Tuning a nanobody against E. coli regulator of nucleoside diphosphate kinase

The target, regulator of nucleoside diphosphate kinase from Escherichia coli: MSRPTIIINDLDAERIDILLEQPAYAGLPIADALNAELDRAQMCSPEEMPHDVVTMNSRVKFRNLSDGEVRVRTLVYPAKMTDSNTQLSVMAPVGAALLGLRVGDSIHWELPGGVATHLEVLELEYQPEAAGDYLL

The starting nanobody: EVQLVESGGGVVQPGGSLRLSCAASGFTFSSSTMYWYRQAAGIERELIARISSGRPPNYVDSVKGRFTISRDNSENTMYLQMNSLRAEDTGLYYCAKTDYSGGRRSRRIWGQGTLVTVSS

Modelled complex:
């Protein structure tokens, strides 16, 4: 895997830790993959977040390199999903792959079980930390 | 050893006020970001307020304008002034900080909680 070390703020990291402890996610390949990435992630406070990094509640413009399609989605926790046309769960393969990438990054990310994700981050239309929204 | 001890909880009528305290020890309080959370029965803990060094505090919409977080660095104590209390503010209130020690993922260190009950 050529995934770079991700940058995550301490609040997002805590919330994902709690999420991944739920029994519904125990043993799922995506949960194991997220745990591994968070174990090696660079941590910082919300105020210290670089403004070009995909964070929870960011509105991300990205290209799926498998089909060439450009999509814009808000990265959310599963319990906050209300509209799959505008939102993307951090527990979905594409959502997990986007977390912590910078604008301009491309990633090829394979999960156990053969699910692969190939993405390019084009733009952040909204990042909570850049807007001063440190509690989202 | 890091310790956070909440106090000041109690029973109040709707519209009343309480002031919570969080006494801190075992770390450099003045440079630390501190948090207040609350937890109603059967619900996940909810972050409600945040205070860092040198920046204005942040609040969730449900408490903005009614709650005020503050800190006294000479006393190593954080406060939550709660005004215009409502029944939905009932719950255990926790103070918290992030623990960066050990070189692993960050985690919150929590106090024991102080109970706030708003009932008529």

The site combined an acidic, largely helical surface (target D10, E14, D17, D39 and E47) with hydrophobic spots at target L11, M43 and the loop residues Y134 and L135. From the binder's CDR3, R105 formed salt bridges with target D17 and D39, and R108 with D10 and E14. Binder Y35, T98 and Y100 hydrogen-bonded to target D10. In CDR2, R50 paired with target E47, while N58 lay against target Y134 and L135.

Numbering runs sequentially along each chain and follows no antibody scheme. Nothing was measured at the bench: all structures and effects on binding were computed. Each mutant was built from, and compared with, the best design so far, the incumbent.

The first mutant combined P56S in CDR2 with R107S and R108M in CDR3, and it ranked worse. Of the replaced residues, only R108 had held steady contacts, including its salt bridges to target D10 and E14. Shedding positive charge beside an acidic surface may have hurt, but the mutant could not be placed reliably, and no single change could be blamed.

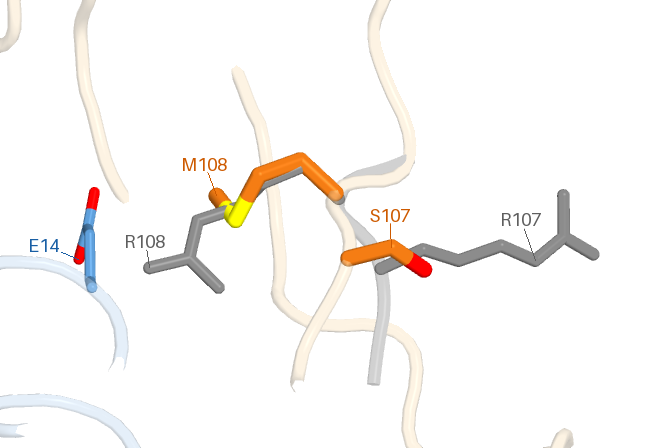
R108M and R107S near target E14, with the old binder laid onto the new pose; old side chains are gray, new ones orange and target residues blue. Here and below, any dashes link polar atoms that lie close in one sampled model; the description keeps to bonds found in a majority of the models.

S52T, in CDR2, left the ranking about level. Serine had only grazed target E47, and the mutant's pose was too uncertain to show where threonine's extra methyl group went. The change was not kept.

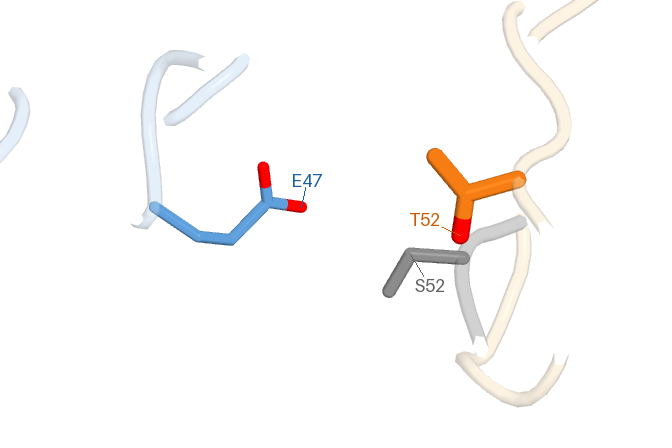
S52T beside target E47.

Together, S52R, R105H and R108N were predicted to impair binding. The CDR3 arginines had supplied salt bridges that asparagine and a mostly neutral histidine would be unlikely to replace. That explanation was only an inference, since no dependable pose emerged.

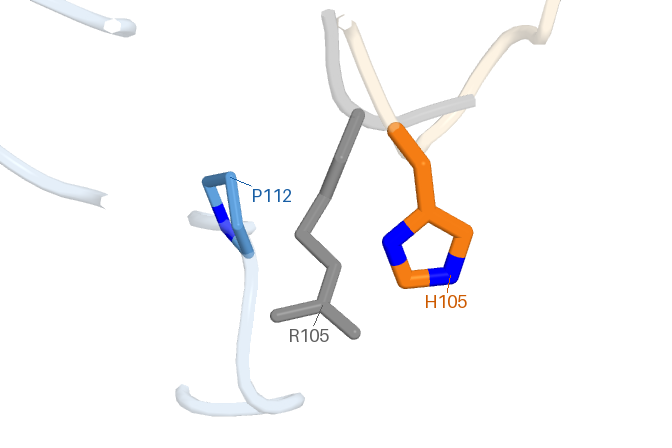
R105H and target P112, with the old binder laid onto the new pose.

R50H, Y100L and S106W gave a predicted loss. They removed the arginine paired with target E47 and the tyrosine bonded to target D10, and put a bulky ring where serine had skimmed the surface. With the binding mode unresolved, any of them could have been responsible.

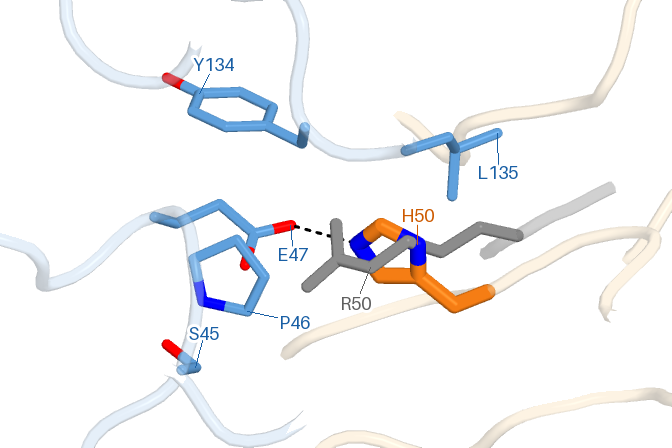
R50H among target P46, E47, Y134 and L135.

T98N, in CDR3, ranked worse on its own. Threonine had both touched and hydrogen-bonded to target D10. Asparagine's contacts could not be established, but its amide can also hydrogen-bond, so threonine's branched shape may have mattered.

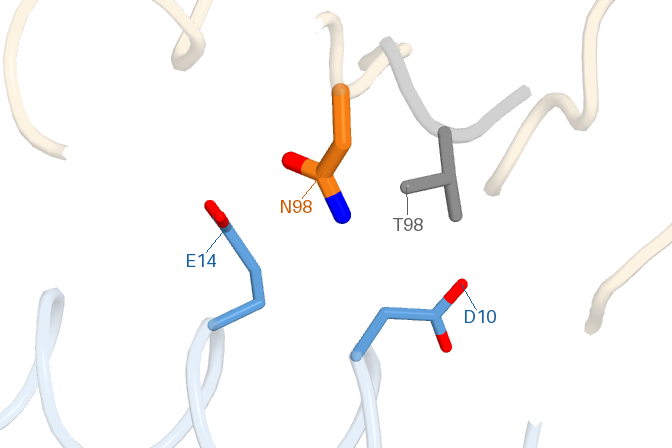
T98N near target D10 and E14.

S106P, also in CDR3, was predicted to improve binding. Where serine had made only glancing contact, proline settled against target D10 and M43. Neighboring binder R105 gained a hydrogen bond to the backbone of target N35 but lost its packing against D39, and binder Y35 lost its bond to target D10. Proline restricts the backbone and may have steadied the loop in a useful shape. This mutant became the incumbent.

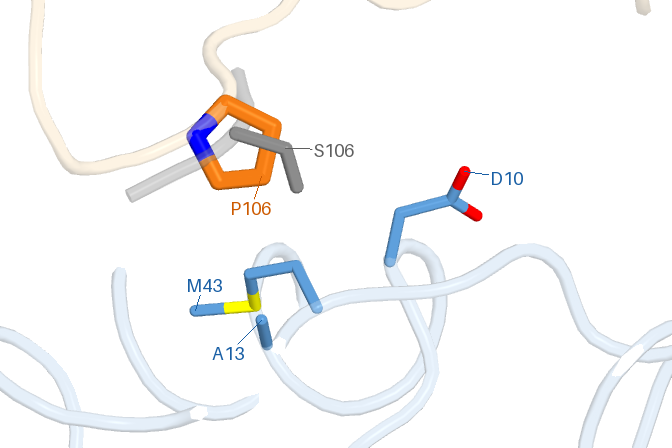
S106P with target D10, A13 and M43.

The T98Q mutant was predicted to bind more weakly. Glutamine rested against target D10, as threonine had, and new contacts appeared elsewhere, including a hydrogen bond from binder E44 to target Q22. The contacts did not explain the loss.

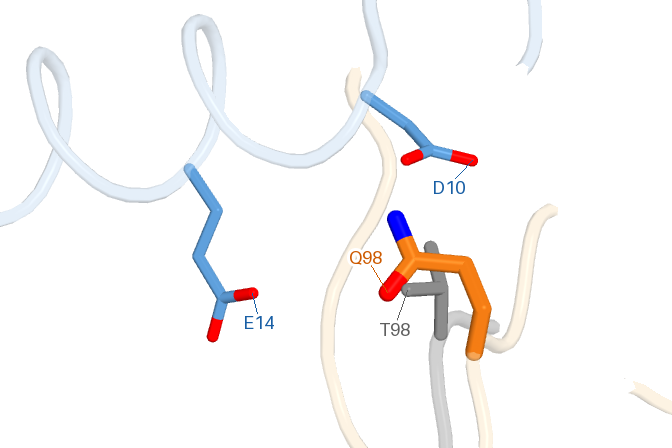
T98Q near target D10 and E14.

R55K and N58Q in CDR2, combined with R108M, were predicted to be tolerated, with no clear gain. Lysine kept arginine's contact with target E47. The longer glutamine added hydrogen bonds to the backbone of target G132 and Y134, while methionine stayed against target E14 and bonded to it through its own backbone. Binder P106, however, lost its contact with target D10. The incumbent stayed.

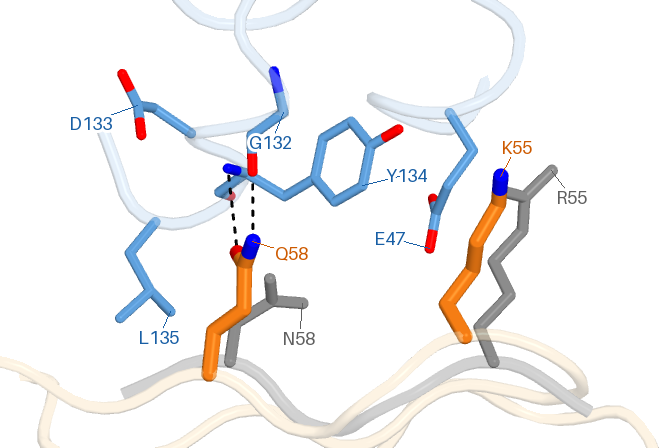
N58Q and R55K with target E47 and the loop from G132 to L135.

T28I, in CDR1, made little difference to the ranking and was dropped. Neither side chain made steady contact with the target, and some extra packing by CDR3 brought no evident benefit.

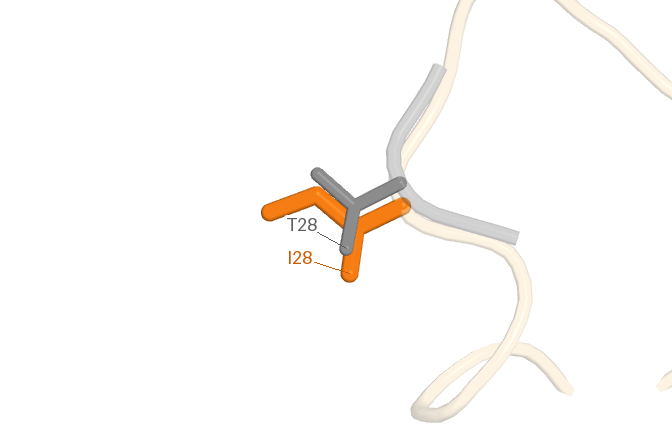
T28I, with no target residue close enough to be drawn.

A mutant carrying S52A, R55K and N58Q ranked about even with the incumbent and did not replace it. Binder Q58 again bonded to the target loop's backbone, and K55 lay against target E47. Alanine, though, lacked the hydroxyl with which the incumbent's S52 bonded to E47, and binder R105 lost its bond to the backbone of target N35. Gains and losses may have cancelled.

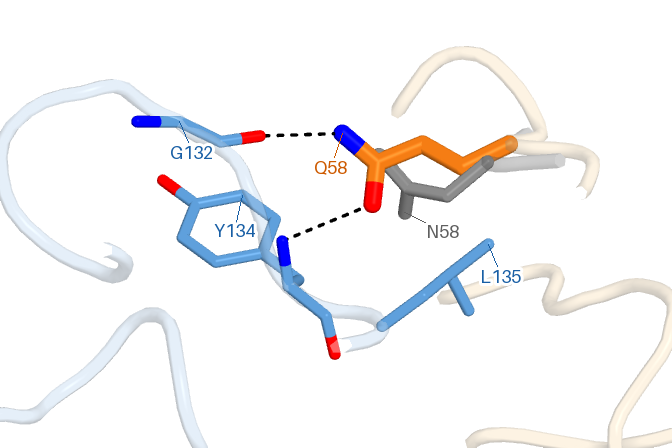
N58Q with target G132, Y134 and L135.

Combining P56S, N58Q and R107S was predicted to be damaging. Glutamine made the same backbone bonds, but binder R50, R55 and Y100 lost packing against target P46, E47 and D10, respectively. Binder P56 and R107 had lacked steady contacts, so their replacement may have acted indirectly, through loop shape or charge. Neither change was tested alone.

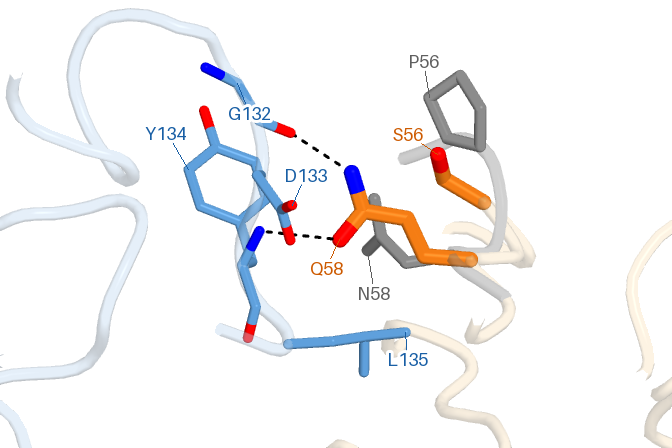
N58Q and P56S beside the target loop from G132 to L135.

R104G, in CDR3, brought a predicted loss. Arginine had merely brushed target D39, and glycine made no lasting contact. Binder R105 also lost its bond to the backbone of target N35, and binder R50 and Y100 lost some packing. Glycine may have loosened the loop, or the positive charge may have been useful near this acidic patch.

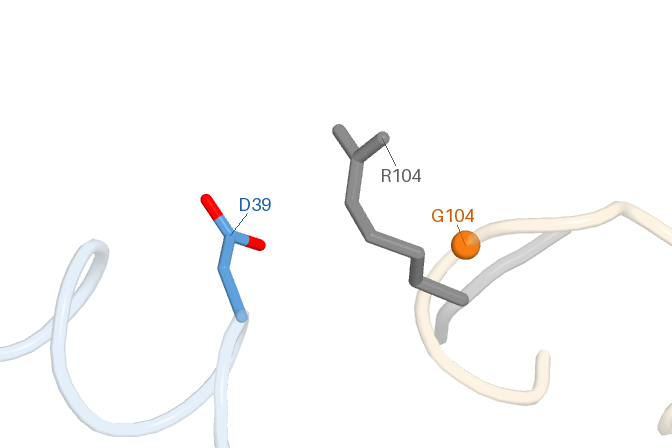
R104G near target D39.

With R50K, in CDR2, the design ranked far worse. Arginine had formed a salt bridge with target E47 while lying against P46, Y134 and L135, and the lysine mutant had no trustworthy pose. Because lysine preserved the charge, the site probably depended on arginine's reach and flat guanidinium group.

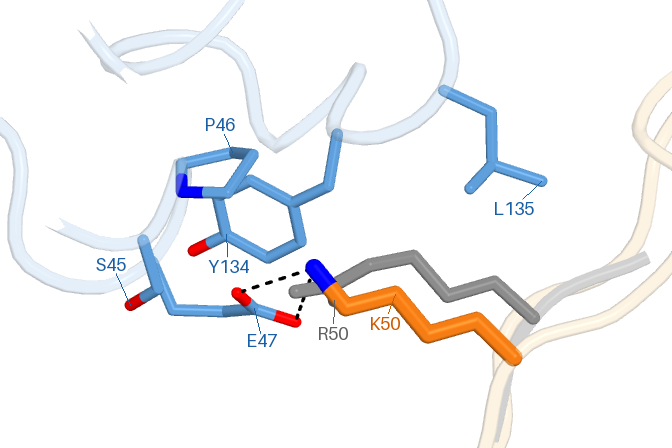
R50K among target P46, E47, Y134 and L135.

R55Y, in the same loop, produced a predicted gain. Tyrosine retained the contact with target E47 and also reached Y134, suggesting that an aromatic ring suited this partly hydrophobic spot. Meanwhile, binder Y100 traded target D10 for M43, and binder R104 bonded to the backbone of target A41. The new incumbent carried R55Y and S106P.

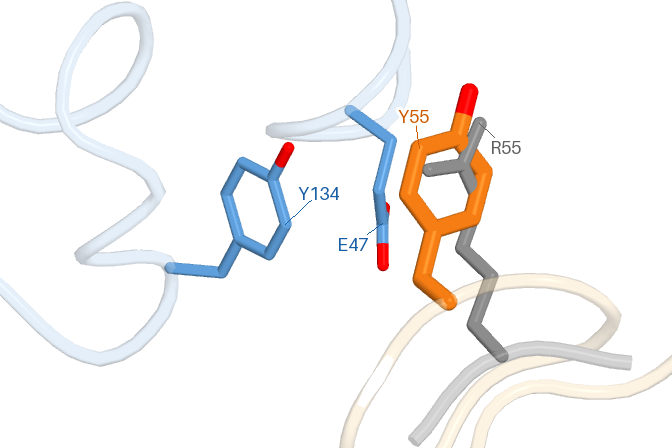
R55Y with target E47 and Y134.

The mutant with N58Q, T98I and R108M was predicted to bind more tightly. The incumbent's N58 already bonded to the backbone of target G132, and glutamine added a bond to that of Y134. Isoleucine, branched like threonine but nonpolar, touched target L11 as well as D10. Methionine gave up arginine's salt bridge to target E14 but stayed in contact with it. N58Q and R108M had earlier appeared in a neutral mutant, which hinted at a role for T98I, but the background differed and the credit could not be divided. All three changes were kept.

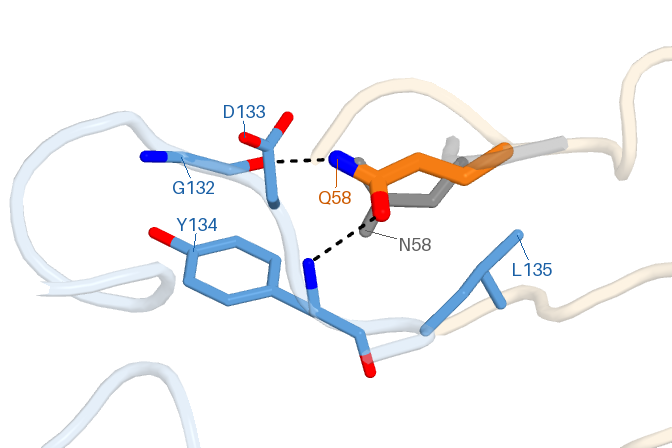
N58Q beside target G132, D133, Y134 and L135.

The best design overall carried R55Y, N58Q, T98I, S106P and R108M. It ranked far better than the start, and its interface was predicted with confidence.

Its sequence: EVQLVESGGGVVQPGGSLRLSCAASGFTFSSSTMYWYRQAAGIERELIARISSGYPPQYVDSVKGRFTISRDNSENTMYLQMNSLRAEDTGLYYCAKIDYSGGRRPRMIWGQGTLVTVSS

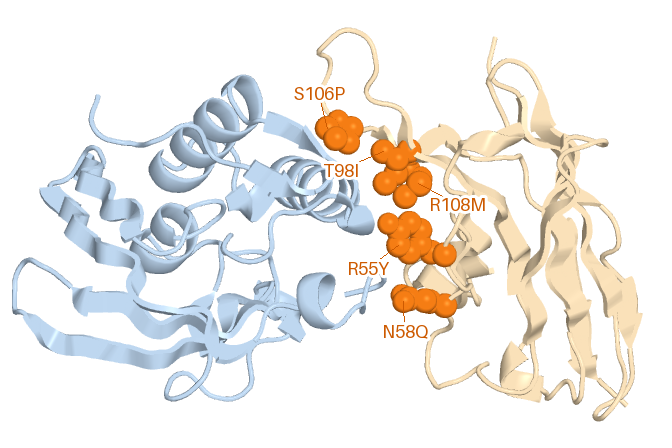
The final complex, with the target pale blue, the binder pale orange and side chains that differ from the start as orange spheres.

The predictions favored a binder that met this target's acidic residues with well-placed arginines and packed closely around them. In the final model, binder R50 paired with target E47, binder R105 with target D17 and D39, and binder R107 with target D17 and E21. Proline at binder position 106 and tyrosine at 55 each helped as single changes. Glutamine at 58, reaching the target loop's backbone, isoleucine at 98, against target L11, and methionine at 108, against target E14, were favored only as a group.

The clearest change to avoid was lysine at binder position 50, despite its matching charge. The predictions also disfavored amide side chains at 98 and glycine at 104 and, with less certainty about the cause, combinations that replaced R105 or both P56 and R107.